Substitutions in a nanobody against a YopX domain protein

The surface covered by the binder is a patch of strands and neighbouring loops on the YopX protein domain-containing protein from Phycisphaerae bacterium. The strands present glycines, prolines, a tryptophan and a lysine, while the loops add an arginine and a histidine. The binder is a nanobody of 125 residues. All structures and outcomes here are computer predictions, with no experimental check.

Target sequence: MARKDDQRIRQDRVETDPRFPSGPWKGFWLQRLYRGRQWMRGLWLRFVDGQVEGGGSDCVGPFTFKGRYDLKTGQCLMTKQYLGGHLVQYDGVNQDDGLWLWGVWSIREQDSGGFHLWPHGVEDPTLKKKHAEVEAPREEAVGVASTAGADV

Starting nanobody: QVQLQESGGGLVQAGGSLRLSCAASGRTSSINEMGWFRKAPGKEREFVAAINLMYDFIYYADSVKGRFAFSRDNAKNTVYLQMNSLKPEDTAVYYCVAGLSDEHIEEVPEDELYWGQGTQVTVSS

Computed backbone of the complex, before any changes:
Amino acid sequence: MARKDDQRIRQDRVETDPRFPSGPWKGFWLQRLYRGRQWMRGLWLRFVDGQVEGGGSDCVGPFTFKGRYDLKTGQCLMTKQYLGGHLVQYDGVNQDDGLWLWGVWSIREQDSGGFHLWPHGVEDPTLKKKHAEVEAPREEAVGVASTAGADV
Amino acid sequence: QVQLQESGGGLVQAGGSLRLSCAASGRTSSINEMGWFRKAPGKEREFVAAINLMYDFIYYADSVKGRFAFSRDNAKNTVYLQMNSLKPEDTAVYYCVAGLSDEHIEEVPEDELYWGQGTQVTVSS
């Protein structure tokens, strides 16, 4: 068996909390030197027993997510691993009615920006309000981004 | 470039089961996702189920979740849809679909997907 443990928890044991639905998701990340939103494609997340996994692709390339979520706080901490590439830490929370997981991505102490994820089939939560807040990443990220798409 | 060959449709009574198969040939290493759509008379085509072959991730439309089970045989480039607890509203032509882009096939425009010829599933009461 070449894949990670096929003894992964069965579909009937996936998380039932509405903030953490398993399945297809949509989302994007922001980096100051890149104009606009960098969309993730084919994004999926699976939430089981406090652990999250996922995958997808974006302008940098294909990636996996692996991390943990907390039912008490709504926090979701994931490491994004670009296949054959670098790691990005995703530190987010699902505070709204379970339809918007968002926060800050970071690469060690070098670069950071925003990200926004929501389940497939849900209207993009970033369009209805607070557009300026979601489009204004931290200022220090500008100084370190050179090939910005490659960092996230 | 990719050819899809479906089988397994037919007539079944409500509550029954059918198993659809779809074998892919041609440029199968380029396939990102394989799955199923269905078209009922007077309705638009709708997504049923799919697998992402890179991540071995399977997902379903809400209307079939819990009743249909998707699986694959990597050695044969074949996917299967086990349809249980069939209802008359499951009556449709079922199409096997393959997508080569890195999007989920339910997000890909229909003219950018590879389609099988379709197989009729009829569920009678």
């Amino acid at each position: 068996m070449a894949r990670k443990d096929d003894q992964r928890i069965r579909q009937d044991r996936v998380e039932t909390d509405p903030r953490f639905p398993s399945g297809p998701w949509k989302g994007f990340w922001l980096q100051r030197l890149y104009r606009g939103r960098q969309w993730m494609r084919g994004l999926w997340l699976r939430f089981v027993d406090g652990q999250v996994e996922g995958g997808g692709s974006d302008c940098v390339g294909p990636f996996t997510f692996k991390g943990r979520y907390d039912l008490k706080t709504g926090q979701c901490l994931m490491t994004k691993q670009y296949l054959g590439g670098h790691l990005v830490q995703y530190d987010g929370v699902n505070q709204d009615d379970g339809l918007w997981l968002w926060g800050v991505w970071s690469i060690r102490e070098q670069d950071s920006g925003g990200f926004h994820l929501w389940p497939h089939g849900v209207e993009d939560p970033t369009l209805k309000k607070k557009h300026a807040e979601v489009e204004a990443p931290r200022e220090e990220a500008v100084g370190v981004a050179s090939t910005a798409g490659a960092d996230v | 470039q990719v050819q899809l060959q479906e089988s397994g449709g037919g007539l079944v009574q409500a509550g029954g089961s059918l198993r659809l198969s779809c074998a892919a040939s041609g440029r199968t290493s380029s396939i990102n996702e394989m799955g199923w759509f269905r078209k009922a008379p007077g309705k638009e085509r709708e997504f049923v189920a799919a697998i992402n072959l890179m991540y071995d991730f399977i997902y379903y439309a809400d209307s079939v979740k819990g009743r249909f089970a998707f699986s694959r045989d990597n050695a044969k480039n074949t996917v299967y849809l086990q349809m249980n607890s069939l209802k008359p509203e499951d009556t449709a032509v079922y199409y096997c679909v393959a997508g080569l882009s890195d999007e989920h096939i339910e997000e890909v425009p229909e003219d950018e997907l590879y389609w099988g010829q379709g197989t009729q599933v009829t569920v009678s009461s």

Residues are numbered sequentially along each chain, without an antibody numbering scheme. The nanobody's CDR2 loop sets Tyr55, Phe57 and Tyr59 against the target's strands. Its CDR3 loop brings Asp102, Glu103 and His104 to the target's stretch from Arg41 to Leu43, and Glu106 and Glu107 to the target's His120. Each mutant is compared with the baseline, the best design so far.

The first mutant has lysine in place of Tyr59 in CDR2, and computed binding falls sharply. The tyrosine rests on the target's Pro24, whereas with lysine the nanobody finds no reliable placement. Aromatic rings pair well with proline, and a flexible, charged chain is probably a poor stand-in. The starting design remains the baseline.

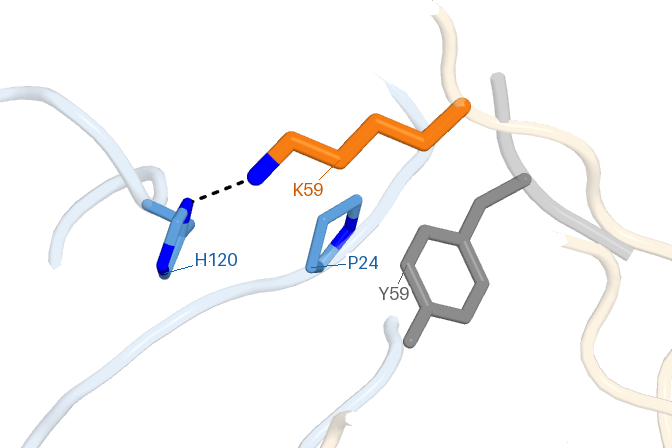
Lysine in place of Tyr59 near the target's Pro24 and His120, with the old side chain gray, the new one orange and target residues blue. These views use one predicted model apiece and draw its polar contacts as dashes; only those that persist from model to model count as bonds in the text.

Methionine in place of Phe57, also in CDR2, is predicted to be very harmful. The phenyl ring spans the target's Gly23, Pro24 and Trp44. Methionine reaches only Trp44, the nanobody shifts, and its Tyr55 no longer lies against the target's Gly56. Being hydrophobic seems not to be enough here, so Phe57 stays.

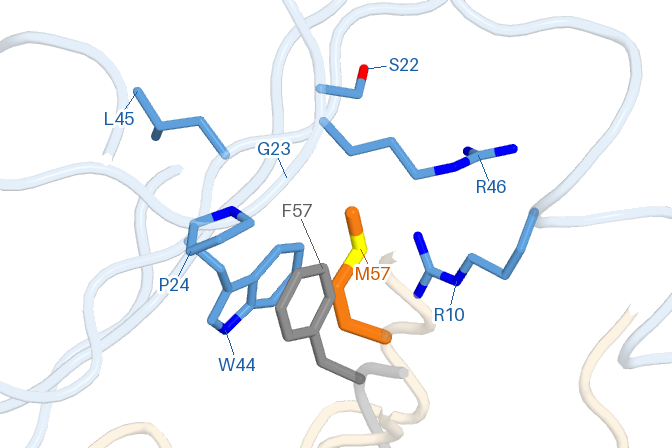
Methionine in place of Phe57, with the target's Gly23, Pro24 and Trp44.

With threonine in place of Glu103 in CDR3, computed binding goes down steeply. Both side chains touch the target's Arg41, and the only contact lost is between the nanobody's Tyr55 and the target's Gly56. That hardly explains so large a drop. Removing a negative charge beside an arginine may contribute, though the glutamate forms no salt bridge. Glu103 is retained.

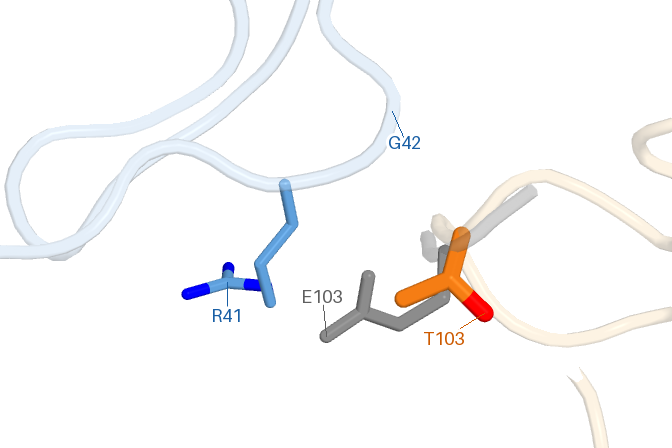
Threonine in place of Glu103, beside the target's Arg41 and Gly42.

Threonine in place of Tyr55 is predicted to do great harm. The tyrosine lies across the target's Trp44, Gly55, Gly56 and Thr64 and hydrogen bonds to the backbone of Gly56 and Phe63. The mutant has no dependable binding position. Glycines leave the face of a strand exposed, and threonine is probably too small to cover it as a ring does. The baseline is unchanged.

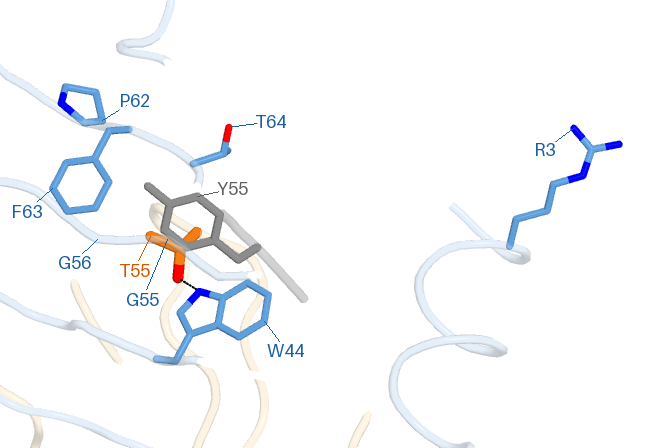
Threonine in place of Tyr55, with the target's Trp44, Gly55, Gly56, Phe63 and Thr64.

The next mutant carries leucine in place of Gly99 in CDR3, and its computed binding drops a long way. The glycine makes no lasting contact with the target, yet with leucine the complex cannot be modelled with confidence. Contacts do not account for this. The loop may need glycine's small size or backbone freedom to take its shape, and Gly99 is kept.

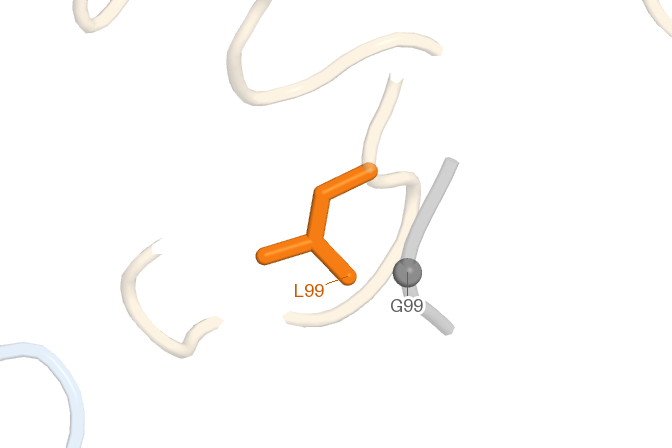
Leucine in place of Gly99, with no target residue near enough to be drawn.

Asparagine in place of Glu106 in CDR3 is predicted to be helpful. The glutamate both hydrogen bonds to the target's His120 and presses against it. Asparagine keeps only the hydrogen bond, and the nanobody settles in a different position. The contacts offer no clear reason for the gain, but a neutral residue may sit more easily in this acidic loop. This mutant becomes the baseline.

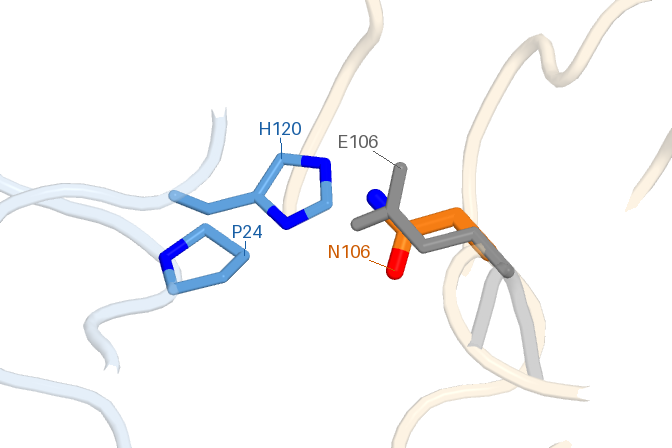
Asparagine in place of Glu106, near the target's Pro24 and His120.

Serine in place of Tyr55, together with glutamine in place of His104, sends computed binding far down. In the baseline, the tyrosine covers the target's Trp44, Gly55 and Thr64. The histidine touches the target's Pro24 and Gly42 and hydrogen bonds to the backbone of Gly42 and Leu43. The double mutant yields no trustworthy arrangement. The threonine result suggests that losing the ring at the nanobody's position 55 could suffice, but the two effects cannot be separated. Neither substitution is kept.

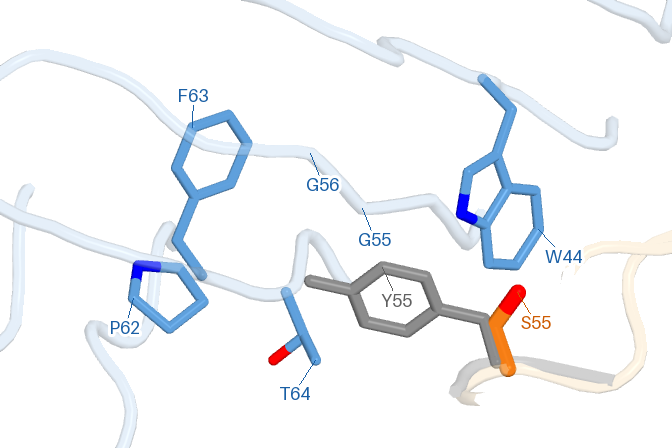
Serine in place of Tyr55, with the mutant laid onto the earlier design's pose beside the target's Trp44, Gly55, Gly56 and Thr64.

For tryptophan in place of Phe57, the prediction is a large loss of binding. Like methionine, it keeps the target's Trp44 but loses Gly23 and Pro24, and the nanobody moves. The larger ring system apparently cannot sit where the phenyl ring does, so Phe57 stays.

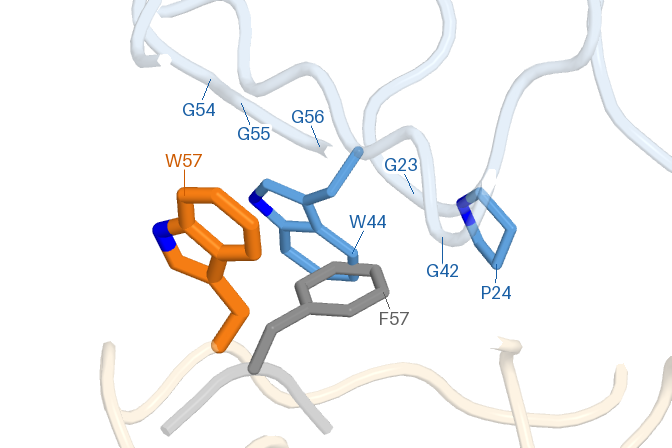
Tryptophan in place of Phe57, with the target's Gly23, Pro24 and Trp44.

Aspartate in place of Glu107 in CDR3 is predicted to be harmless, with no clear benefit. In this baseline the glutamate leans on the target's His120 and hydrogen bonds to it. The shorter aspartate keeps the hydrogen bond and trades the packing for a salt bridge to the target's Lys26, a pairing that glutamate made in the starting design. The exchange seems about even, and the baseline keeps Glu107.

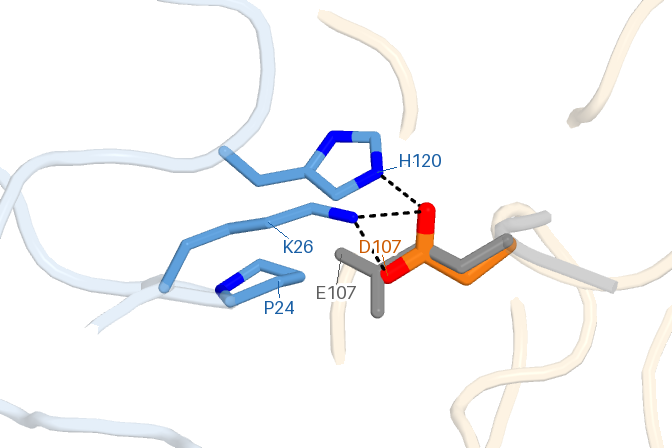
Aspartate in place of Glu107, with the target's Lys26 and His120.

When phenylalanine in place of Tyr55 is combined with aspartate in place of Glu107, computed binding goes up. Without the hydroxyl, the ring gives up its hydrogen bonds to the target's backbone, but it now lies against Gly56 and Phe63 as well as Trp44, Gly55 and Thr64. Asp107 again pairs with the target's Lys26. Meanwhile, the nanobody's His104 leaves the target's Pro24, and its Asn106 loses the hydrogen bond to His120. Aspartate alone made no difference, so the gain may come from the phenylalanine or from the combination. Both substitutions enter the baseline.

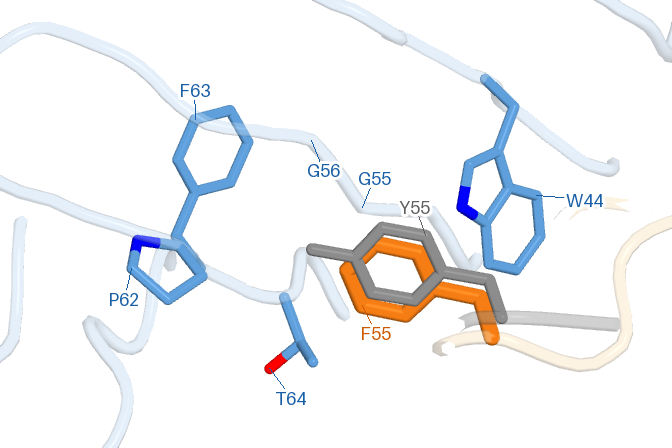
Phenylalanine in place of Tyr55, with the target's Trp44, Gly55, Gly56, Phe63 and Thr64.

Proline in place of Phe55 is predicted to be severely harmful. Of the target surface that the phenyl ring covered, proline touches only Trp44. The nanobody shifts, and although its His104 regains the target's Pro24, its Asp102 loses both the packing on Arg41 and a backbone hydrogen bond to Gly42. Proline is small and constrains the backbone, which may be why the disturbance reaches CDR3. Phe55 stays.

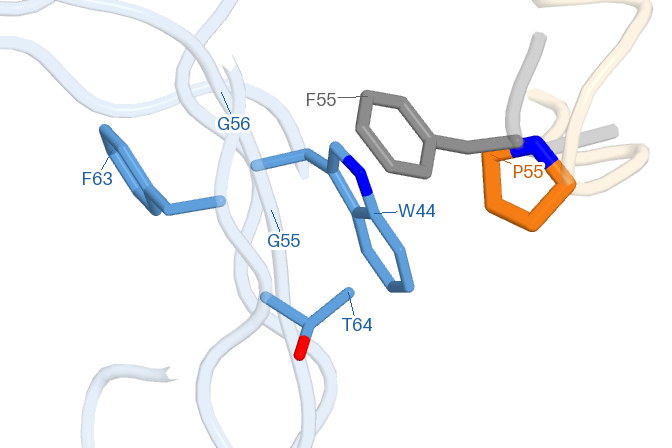
Proline in place of Phe55, with the target's Trp44, Gly55, Gly56 and Thr64.

Computed binding goes down with tyrosine in place of Phe57, though less than it did with methionine or tryptophan. The ring keeps the target's Gly23 and Trp44 and reaches Arg46, but it loses Pro24 as the nanobody shifts. Making room for the hydroxyl may pull the ring off the proline. The baseline stands.

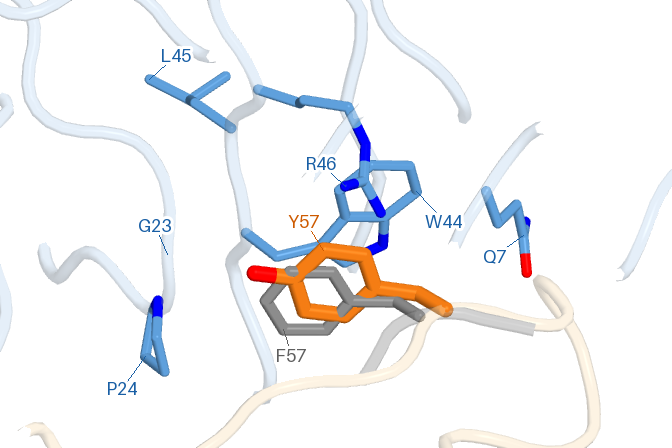
Tyrosine in place of Phe57, with the target's Gly23, Pro24, Trp44 and Arg46.

A mutant with arginine in place of His104 shows a large fall in computed binding. The histidine fits against the target's Gly42 and Leu43 and hydrogen bonds to the backbone of both. Arginine extends to the target's Pro24 and His120 and bonds to the backbone of Trp25 and Leu43. At the same time, the nanobody's Asp102 loses its backbone bond to Gly42, and its Asp107 loses the salt bridge to Lys26. The long, positive side chain appears to make its contacts at its neighbours' expense, and His104 is retained.

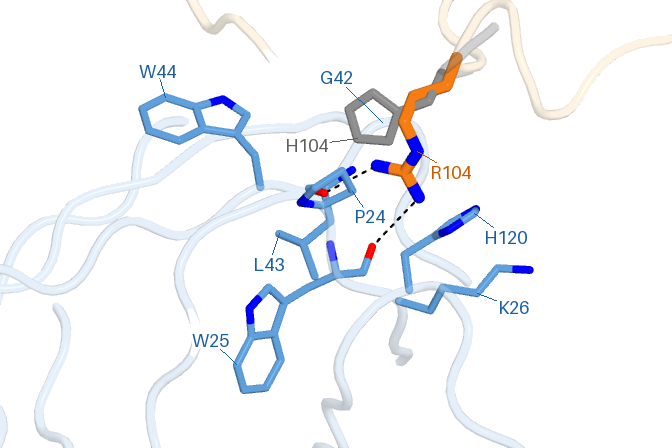
Arginine in place of His104, with the target's Pro24, Trp25, Gly42, Leu43 and His120.

Isoleucine in place of Asn106 raises computed binding. By now the asparagine only grazes the target's His120. Isoleucine nestles against both His120 and Pro24, with a shift in the nanobody's position. These two rings seem to suit a branched, nonpolar side chain better than a polar one. Ile106 joins the baseline.

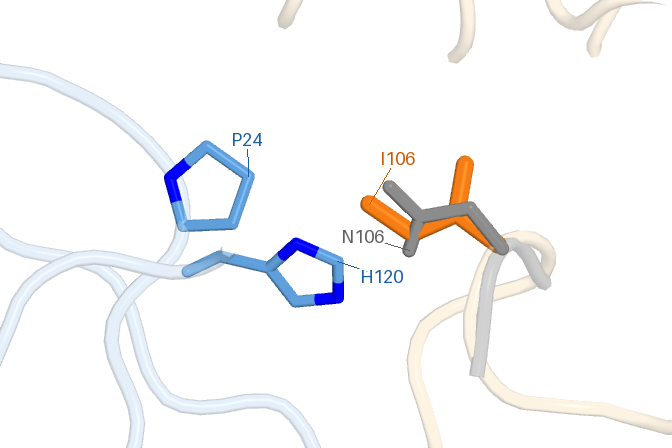
Isoleucine in place of Asn106, with the target's Pro24 and His120.

Tyrosine in place of Phe55, paired with glycine in place of Ile106, is predicted to be harmful. The tyrosine recovers its hydrogen bonds to the backbone of the target's Gly56 and Phe63 but loses Thr64, while the glycine has no steady hold on Pro24 or His120. The nanobody's His104 moves toward the target's Pro24, losing its bond to Gly42 and its packing on Leu43, and its Asp102 gains a hydrogen bond to the target's Ser57. Removal of the isoleucine is a plausible cause, although this mutant alone cannot show it. Neither substitution is carried forward.

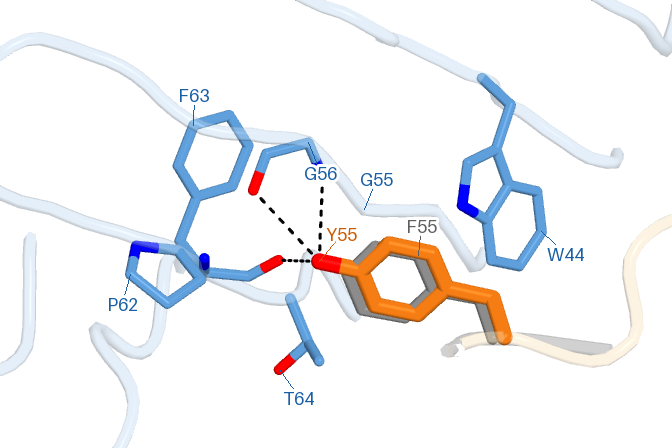
Tyrosine in place of Phe55 in the double mutant, with the target's Trp44, Gly55, Gly56 and Phe63.

With leucine in place of Phe57, computed binding is much lower. Leucine holds on to the target's Trp44 but misses Gly23 and Pro24. Elsewhere, the nanobody's His104 gains contact with Pro24, and its Asp102 swaps packing on the target's Ser57 for a hydrogen bond. Neither change seems to make up for the missing flat ring, and Phe57 is kept.

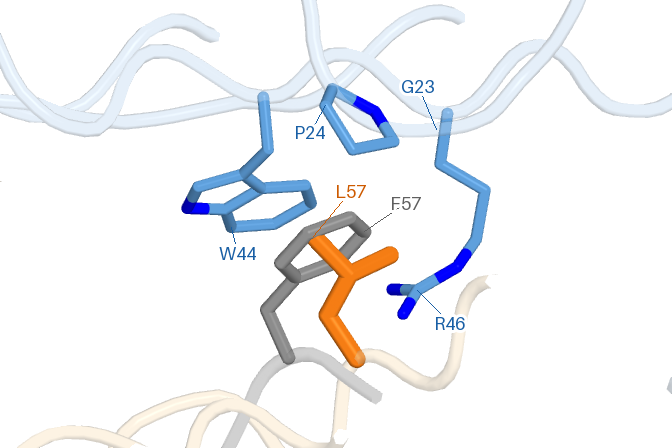
Leucine in place of Phe57, with the target's Gly23, Pro24 and Trp44.

Tyrosine in place of Phe55, on its own, leaves computed binding about the same. It still covers the target's Trp44, Gly55 and Gly56, and it exchanges contact with Thr64 for hydrogen bonds to the backbone of Gly56 and Phe63. Either ring therefore serves in this setting, which points to Gly106 as the cause of the loss when the two were paired. It also cautions against crediting the earlier gain to phenylalanine alone. The baseline keeps Phe55.

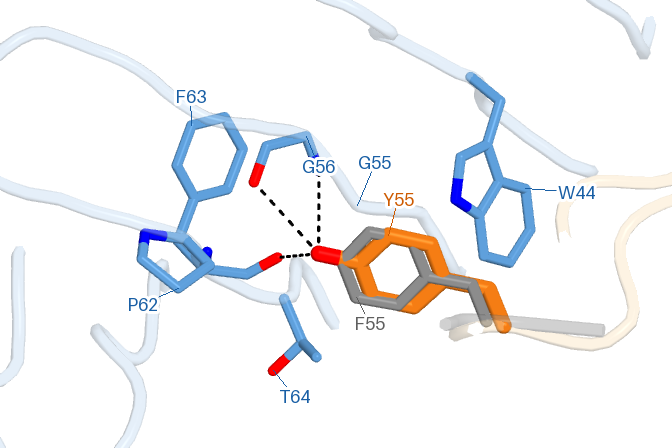
Tyrosine in place of Phe55 as a single substitution, with the target's Trp44, Gly56, Phe63 and Thr64.

The best design overall has phenylalanine in place of Tyr55, isoleucine in place of Glu106 and aspartate in place of Glu107. It is predicted to bind far better than the starting nanobody, and its interface is modelled with confidence. Alongside the CDR contacts, its framework residue Tyr60 touches the target's Gln11.

Final nanobody: QVQLQESGGGLVQAGGSLRLSCAASGRTSSINEMGWFRKAPGKEREFVAAINLMFDFIYYADSVKGRFAFSRDNAKNTVYLQMNSLKPEDTAVYYCVAGLSDEHIIDVPEDELYWGQGTQVTVSS

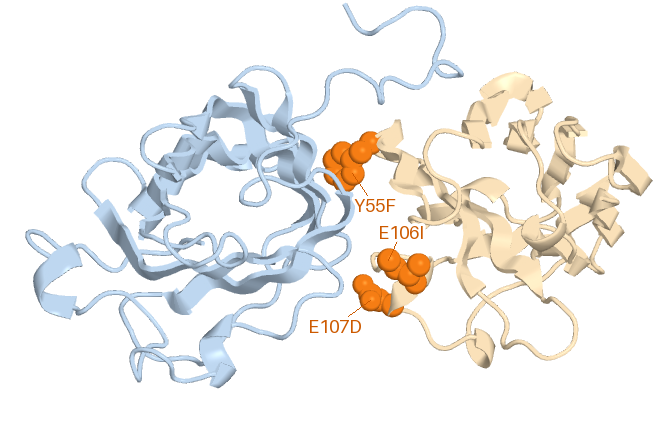
The whole final complex, with the target pale blue, the nanobody pale orange and the side chains that differ from the start shown as orange spheres.

Against this target, the predictions favor flat aromatic rings in CDR2. The nanobody's position 55 takes phenylalanine or tyrosine over the target's Trp44, Gly55 and Gly56. Its position 57 does best with phenylalanine, the only residue tried there that spans the target's Gly23, Pro24 and Trp44 together, and its position 59 prefers tyrosine to lysine against Pro24.

In CDR3, they favor histidine at 104 against the target's Gly42 and Leu43, nonpolar isoleucine at 106 against Pro24 and His120, and either acidic residue at 107 near Lys26 and His120. Glu103 is best left beside the target's Arg41. The nanobody's Asp102 forms a salt bridge with that arginine, though it is never varied here. The predictions argue against small residues or proline at the nanobody's position 55, aliphatic chains or larger rings at 57, arginine at 104, glycine at 106, and bulk at 99, even though its glycine has no steady contact with the target.